Side-chain edits to a minibinder against a DUF1878 domain-containing protein

A binder for this site had to cover aromatic and aliphatic side chains interspersed with polar ones, displacing water from the former without stranding the latter. The target was a DUF1878 domain-containing protein from Bacillaceae, and the binder was a 92-residue miniprotein. All structures and binding outcomes here were predicted, with no affinity measurements behind them.

Target sequence: MDLVKEVTLLKYRFELMKRMIQSDEYPFFMFVIDHEFEEEQVNALLKVLFTFNDRLTDGKVSIFAQSDHLFSQFNLPLDVLYSSEEPDLNEFKRYITKIFYQEFKLEYLLLSLKKQHIFVNVCDYLLEQL

Starting binder: MLILIEFKEEVSPELVEGLKEFLEELSQELGEESPDGKASFNFNLLVGDNGILVVFFQKLEEEVFDYVAESVEEFVEERYDEDEFTLTKYLN

The two are predicted to dock like this:
């Protein structure tokens, strides 16, 4: 078995499938693909957005509260994320820097999420502060 | 769109896998019943100590979202009594 050949073939087949997809319906998925985000990075991002949504909507949900493997993996502050304090863009930027080593414009990430209807209210809130 | 399920007890890995499989099958069934496949959906499960968050990666028709939420509630009710969990729907 030639792993390099198999990975190369898989990448080619993936690129063909990508060309067949109308990406205007899935801009966040395309953003993830184009920037090579890992599943754990995506899940950490989604968890951060959920905590922001909860804090902005008078939330009292702590289903992740006492230990959070993904937040710990990225060295994110559980006590702040699960607090009742109003979040802001500066806090979000700090978490993005800890989750992602890939380079991208934050505006484009937030727009891709919004266009795919993922945490739209949080995305709007953050976009207004850019 | 989100579905939040909160439990009194710690969530088991078996429940998480079962729910994932259930939702994958439901998405496939809805896609097959839809003329253009638009009723199918993409999702992730985010698991906490005492809860599961279902995150949808698209806007579902309200009727489809309500049906999915009811189906998830029925799935959980087969395994837990009504006083052992709560289910909350979040719109975008």
């Amino acid at each position: 078995m030639d792993l390099v050949k198999e990975v190369t073939l898989l990448k080619y087949r993936f690129e063909l499938m990508k060309r067949m997809i109308q990406s205007d319906e899935y801009p966040f998925f395309m953003f993830v693909i184009d920037h090579e985000f890992e599943e754990e990075q995506v899940n950490a991002l989604l968890k951060v957005l959920f905590t922001f949504n909860d804090r902005l909507t008078d939330g009292k949900v702590s289903i992740f509260a006492q230990s959070d493997h993904l937040f710990s993996q990225f060295n994110l502050p559980l006590d702040v994320l699960y607090s009742s304090e109003e979040p802001d863009l500066n806090e979000f930027k700090r978490y993005i820097t800890k989750i992602f080593y890939q380079e991208f414009k934050l505006e484009y990430l937030l727009l891709s999420l919004k266009k795919q209807h993922i945490f739209v209210n949080v995305c709007d809130y953050l976009l207004e502060q850019l | 769109m989100l579905i939040l399920i909160e439990f009194k007890e710690e969530v088991s890995p078996e429940l998480v896998e079962g729910l994932k499989e259930f939702l994958e099958e439901l998405s496939q069934e809805l896609g097959e019943e839809s003329p253009d496949g638009k009723a199918s959906f993409n999702f992730n499960l985010l698991v906490g100590d005492n809860g599961i968050l279902v995150v949808f990666f698209q806007k579902l028709e309200e009727e489809v979202f309500d049906y999915v939420a009811e189906s998830v509630e029925e799935f959980v009710e087969e395994r837990y009594d009504e006083d052992e969990f709560t289910l909350t729907k979040y719109l975008n």

In each round, a script edited the running best binder, and the result was compared with that parent.

Round 1 made L2M and L4F on the binder's first strand, where Leu2 lay against target Phe119 and Leu4 against target Val61 and Ile63. Predicted affinity was essentially unchanged, and the edits were dropped. Both new side chains reached target Phe50, but Phe4 traded its old partners for Ser62 and Phe64, and binder Glu6 left target Ile63. Gains and losses may have cancelled.

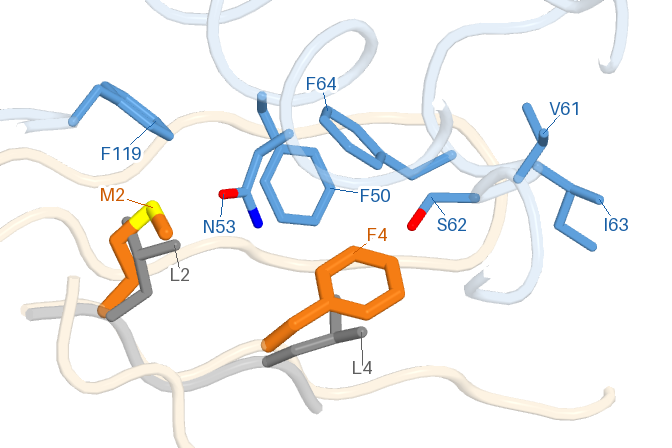
L4F and L2M near target Phe50, Phe64 and Phe119, with old side chains gray, new ones orange and target residues blue. Here and below, any dashes link polar atoms that lie close in one sampled model; the text follows the consensus of the predictions, so the two can differ.

Round 2 combined L46Q and Q58R. Binder Leu46, on the second strand, nestled among target Asn43, Leu46, Lys47 and Phe64, while loop residue Gln58 grazed target Gln116 and His117. The variant came out behind in the prediction. Gln46 hydrogen-bonded to the backbone of target Asn43 but lost target Leu46, and Arg58 stayed peripheral. An amide was probably a poor substitute for hydrocarbon in this largely nonpolar niche.

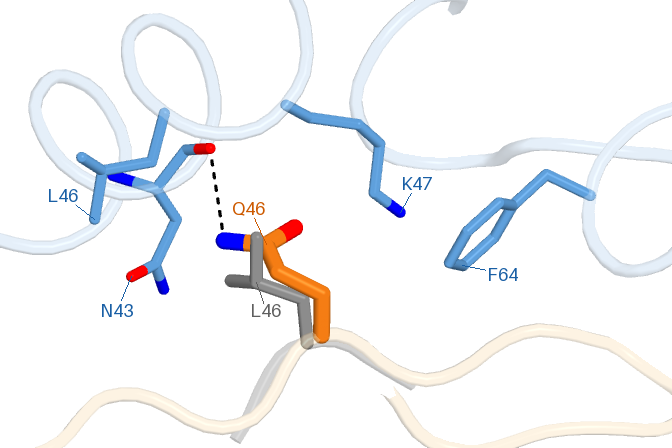
L46Q beside target Asn43, Leu46, Lys47 and Phe64.

Round 3 paired L46W, in the same niche, with D49Q, in a loop where Asp49 formed a backbone-to-backbone hydrogen bond with target Ile63. Predicted affinity decreased sharply. Trp46 reached target Phe50 but left Asn43, and Gln49 lost the backbone bond. The bulky indole may have pushed the neighboring loop out of position.

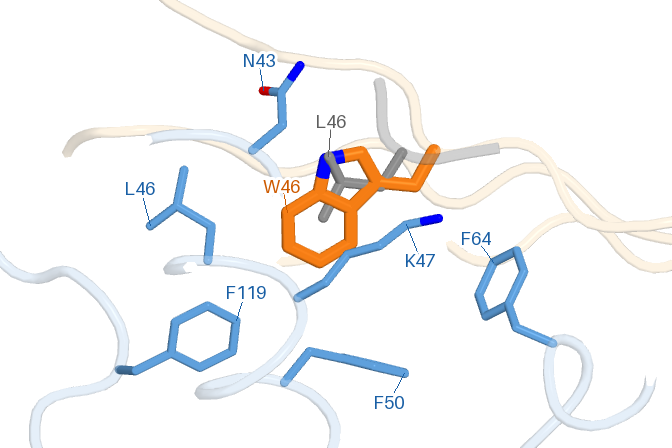
L46W among target Asn43, Leu46, Lys47, Phe50 and Phe64.

Round 4 introduced L53E and K59R. Third-strand Leu53 rested on target Phe50, and loop residue Lys59 on target His117. This was expected to be a much weaker binder. Arg59 kept its partner, but Glu53 moved to target Phe64, and binder Leu2 lost target Phe119. The cost of dehydrating a carboxylate among aromatic rings was the likelier cause.

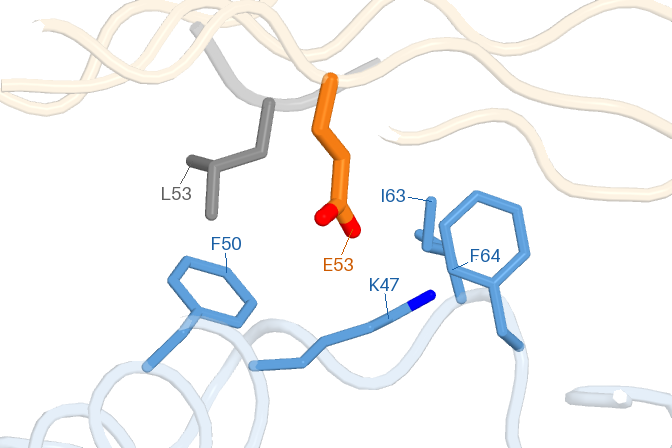
L53E near target Phe50, Ile63 and Phe64.

Round 5 tested L2Q and Y90V. Leu2 touched target Phe119, while Tyr90, on the fourth strand, only skimmed target Asn53 and Val61. The design came out ahead in the prediction and became the running best. Gln2 still lay on Phe119, and Val90 had no stable partner. Elsewhere, binder Leu53 gained target Phe64 and binder Phe57 gained target Phe28, although binder Leu4 left target Val61. A small reseating of the binder might explain the gain, which neither edit could claim alone.

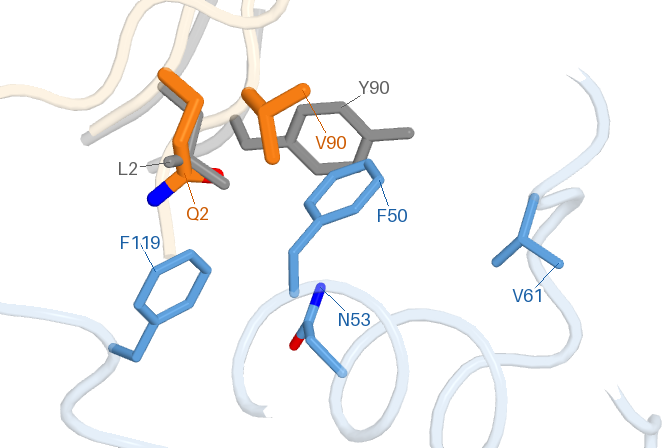
L2Q and Y90V with target Phe50, Asn53, Val61 and Phe119.

Round 6 made K20R and V64L, in the binder's first and second helices, where neither residue had a persistent target contact. The prediction barely moved, and neither edit was kept. The replacements also stayed off the interface, as might be expected of conservative changes there.

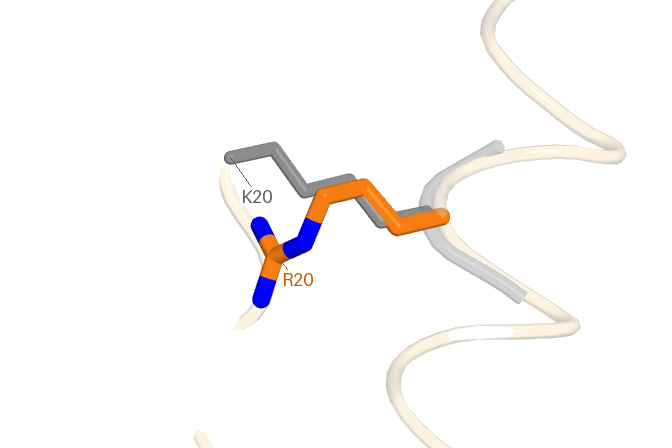
K20R, with no target residue near enough to draw.

Round 7 joined Q2W to L46Y. Gln2 touched target Phe119, and binder Leu46 now met target Asn43, Leu46 and Lys47. The variant fell far behind in the prediction. Trp2 added target Phe50 and Asn53, and Tyr46 added Phe64, but binder Val55 lost target Leu46 and binder Phe57 lost target Phe28. The larger rings may have propped the surfaces apart.

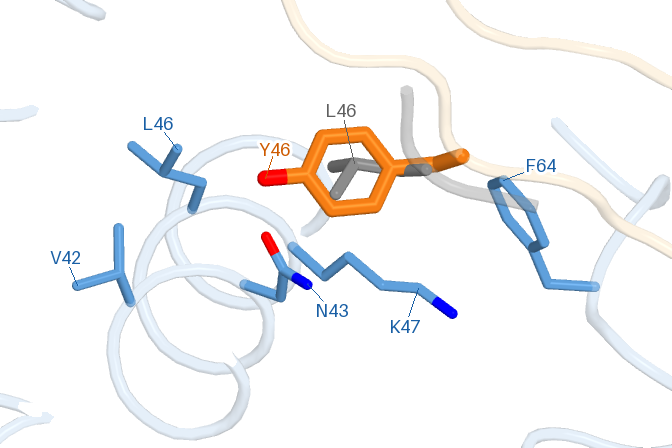
L46Y next to target Val42, Asn43, Leu46, Lys47 and Phe64.

Round 8 applied N44E and L46F to the second strand. Asn44 hydrogen-bonded to target Asn43, and binder Leu46 occupied its usual niche. A much weaker binder was predicted. Phe46 kept the leucine's partners, but Glu44 lost the hydrogen bond and sat near target Glu39, and the same Val55 and Phe57 contacts disappeared. Charge repulsion and ring bulk were both plausible causes.

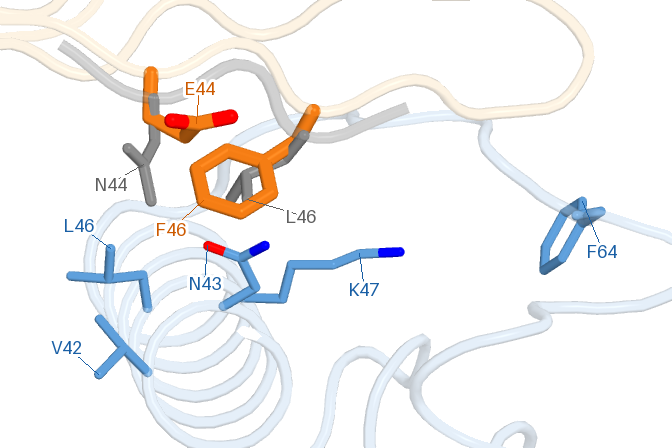
L46F and N44E beside target Val42, Asn43, Leu46 and Lys47.

Round 9 put L46F together with Q58N, replacing the niche leucine and the glutamine that brushed target Gln116 and His117. Predicted affinity again dropped steeply. Phe46 had the same partners as in round 8, Asn58 grazed only Gln116, and Val55 and Phe57 gave up the same contacts. Since position 58 was so marginal, suspicion fell on the ring's shape.

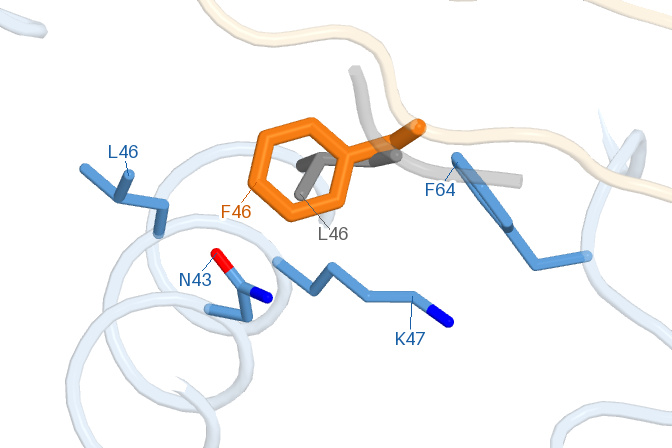
L46F against target Asn43, Leu46, Lys47 and Phe64.

Round 10 made E6D and F57R. First-strand Glu6 lay on target Ile63. Loop residue Phe57 sat among target Phe28, Phe29, Leu46 and Ile118, with a backbone hydrogen bond to Gln116. The design was expected to bind far more weakly. No reliable bound arrangement emerged, so new contacts could not be assigned. A charge in that hydrophobic pocket was the probable obstacle.

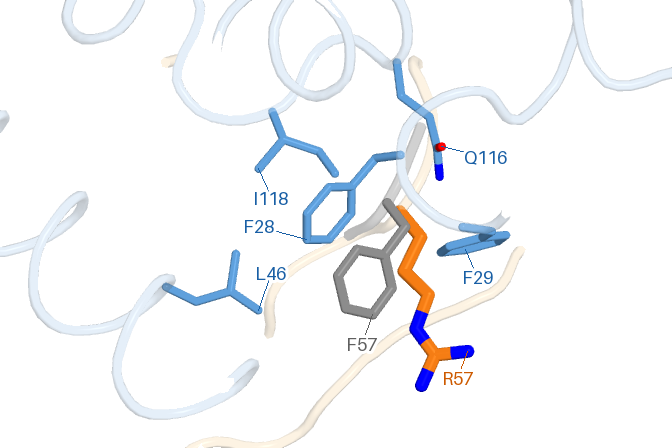
F57R with target Phe28, Phe29, Leu46, Gln116 and Ile118.

Round 11 brought N50R and L53I. Loop residue Asn50 skimmed target Ile63, and Leu53 touched target Phe50 and Phe64. The variant came out level in the prediction and was set aside. Arg50 remained marginal, while Ile53 kept both rings and added Ile63. Unlike glutamate, isoleucine preserved the nonpolar character that this position seemed to need.

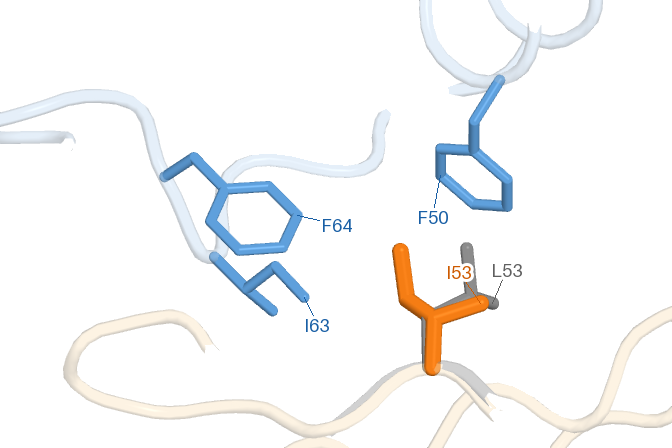
L53I beside target Phe50, Ile63 and Phe64.

Round 12 combined L46Y, in the niche, with D49Q. Asp49 at this stage bonded to target Ser67 as well as to the Ile63 backbone. Predicted affinity decreased greatly. Tyr46 gained a hydrogen bond to target Asn43, but Gln49 lost both of its own. The new bond evidently could not offset a ring's poor fit, the loosened loop, or both.

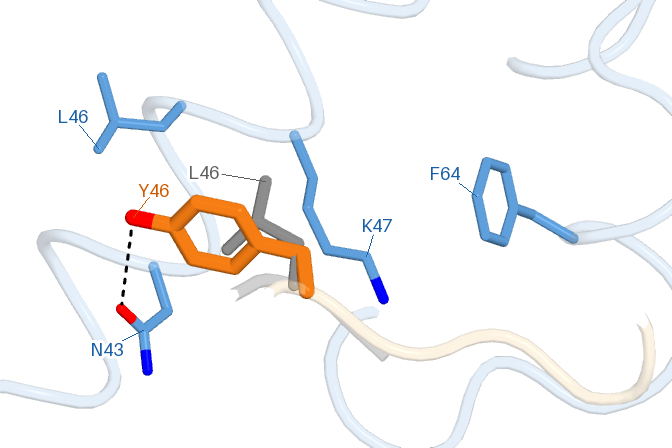
L46Y near target Asn43, Leu46, Lys47 and Phe64.

Round 13 tried N44R and D49N, replacing the hydrogen-bond partners of target Asn43 and of target Ile63 and Ser67. Predicted affinity held about steady, and the running best stood. Arg44 still bonded to Asn43, and Asn49 kept the backbone bond while only touching Ser67, suggesting that aspartate's charge was dispensable. Binder Val55 and Phe57 lost the same contacts as in rounds 7 to 9, so those losses alone did not explain the earlier declines.

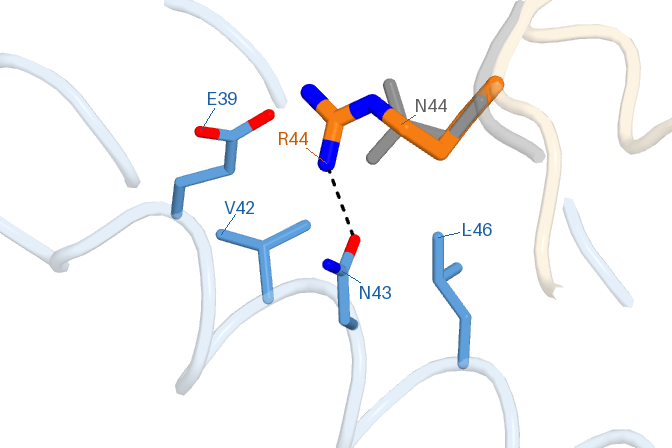
N44R with target Glu39, Val42, Asn43 and Leu46.

Round 14 made F57M and V90Y. Phe57 filled the pocket lined by target Phe28, Phe29, Leu46 and Ile118, whereas Val90 had no steady partner. The result was expected to be a stronger binder and became the running best. Met57 retained the pocket contacts and the backbone bond to target Gln116, and the restored Tyr90 now lay on target Phe50. Binder Leu4, Val55 and Asn92 gained target Val61, Phe119 and Asn121, respectively. Flexible, nonpolar methionine may have let the sheet settle closer, though the tyrosine could equally have contributed.

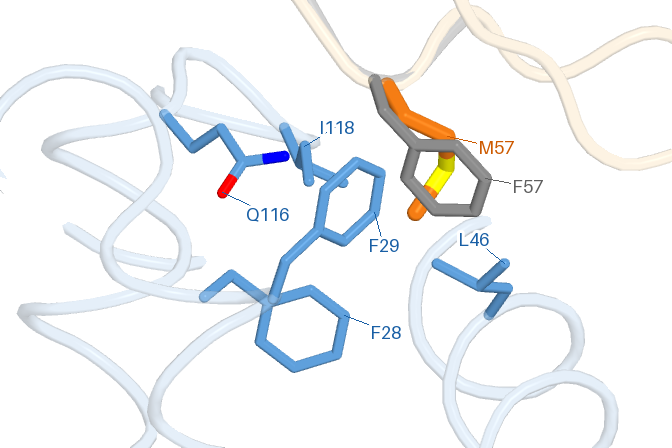
F57M among target Phe28, Phe29, Leu46, Gln116 and Ile118.

Round 15 introduced G48A and V55D. Second-strand Gly48 grazed target Ile63 and Phe64, and third-strand Val55 pressed against target Leu46 and Phe119. This design came out far behind in the prediction. Ala48 made firmer contact, but Asp55 hardly engaged its nonpolar neighbors, and binder Asp49 lost its backbone bond to target Ile63. The charge was probably unwelcome, and the added methyl may have displaced the loop.

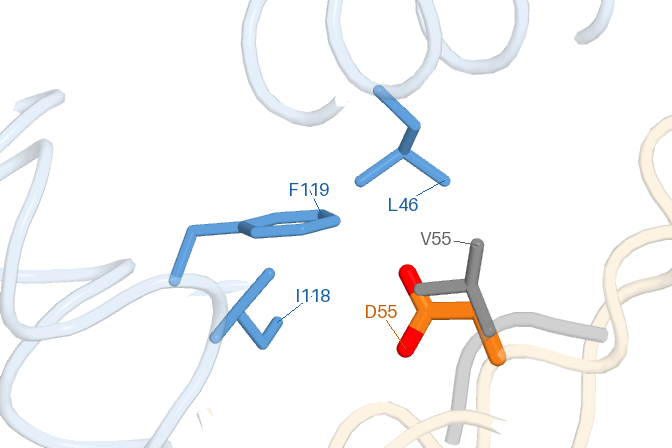
V55D near target Leu46, Ile118 and Phe119.

Round 16 paired L15F with K38R. Leu15, in the first helix, had no lasting target contact, while loop residue Lys38 formed a salt bridge with target Glu25. Predicted affinity was little changed, and the edits were discarded. Neither replacement held a partner, suggesting that the bridge contributed little, perhaps because water competed for it.

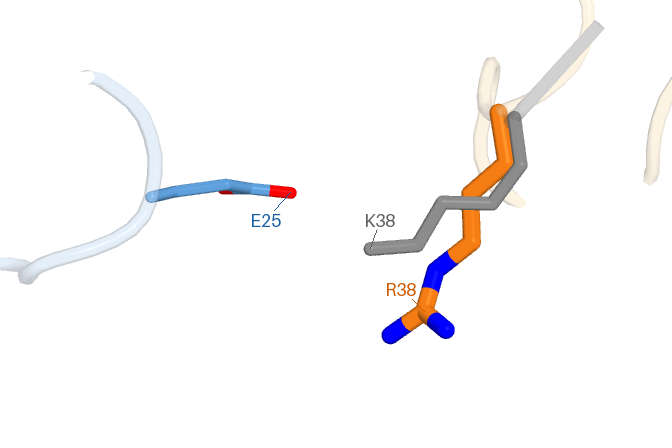
K38R and target Glu25.

Round 17 combined K38R with E82P, replacing the same bridging lysine and a loop glutamate that lay off the interface. The prediction again showed a near tie, leaving the running best in place. Neither Arg38 nor Pro82 engaged the target, supporting the view that the bridge was optional.

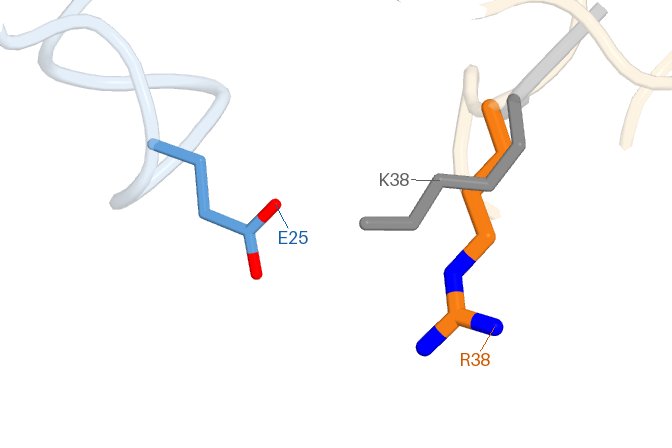
K38R shown with target Glu25.

The best design overall came from round 14. It carried L2Q and F57M, with Tyr90 restored, and came out far ahead of the start in the prediction, with a confidently modelled interface.

Final binder: MQILIEFKEEVSPELVEGLKEFLEELSQELGEESPDGKASFNFNLLVGDNGILVVFMQKLEEEVFDYVAESVEEFVEERYDEDEFTLTKYLN

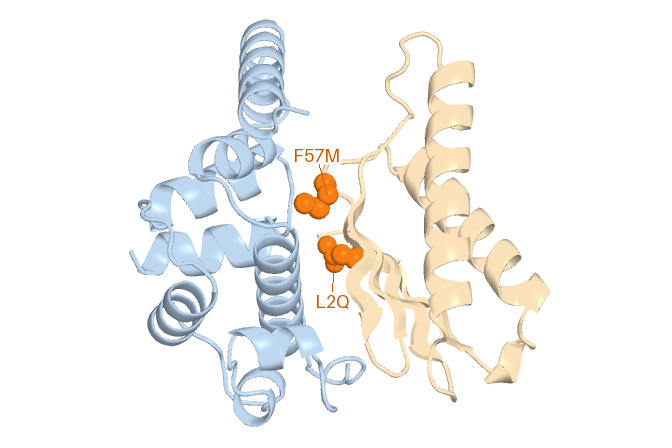
The final complex, with the target pale blue, the binder pale orange and side chains that differ from the start as orange spheres.

The predictions favored a nonpolar core on the binder: leucine at 46 against target Asn43, Leu46, Lys47 and Phe64; leucine or isoleucine at 53 against target Phe50; valine at 55 against target Leu46 and Phe119; and methionine or phenylalanine at 57 in the pocket by target Phe28, Phe29 and Ile118. Around it, they favored aspartate or asparagine at 49, preserving the backbone bond to target Ile63, and asparagine or arginine at 44 facing target Asn43, while glutamine served at 2. They disfavored aromatic rings or glutamine at 46, charges at 53, 55 and 57, and possibly glutamate at 44. Because edits always came in pairs, each of these preferences remained an inference.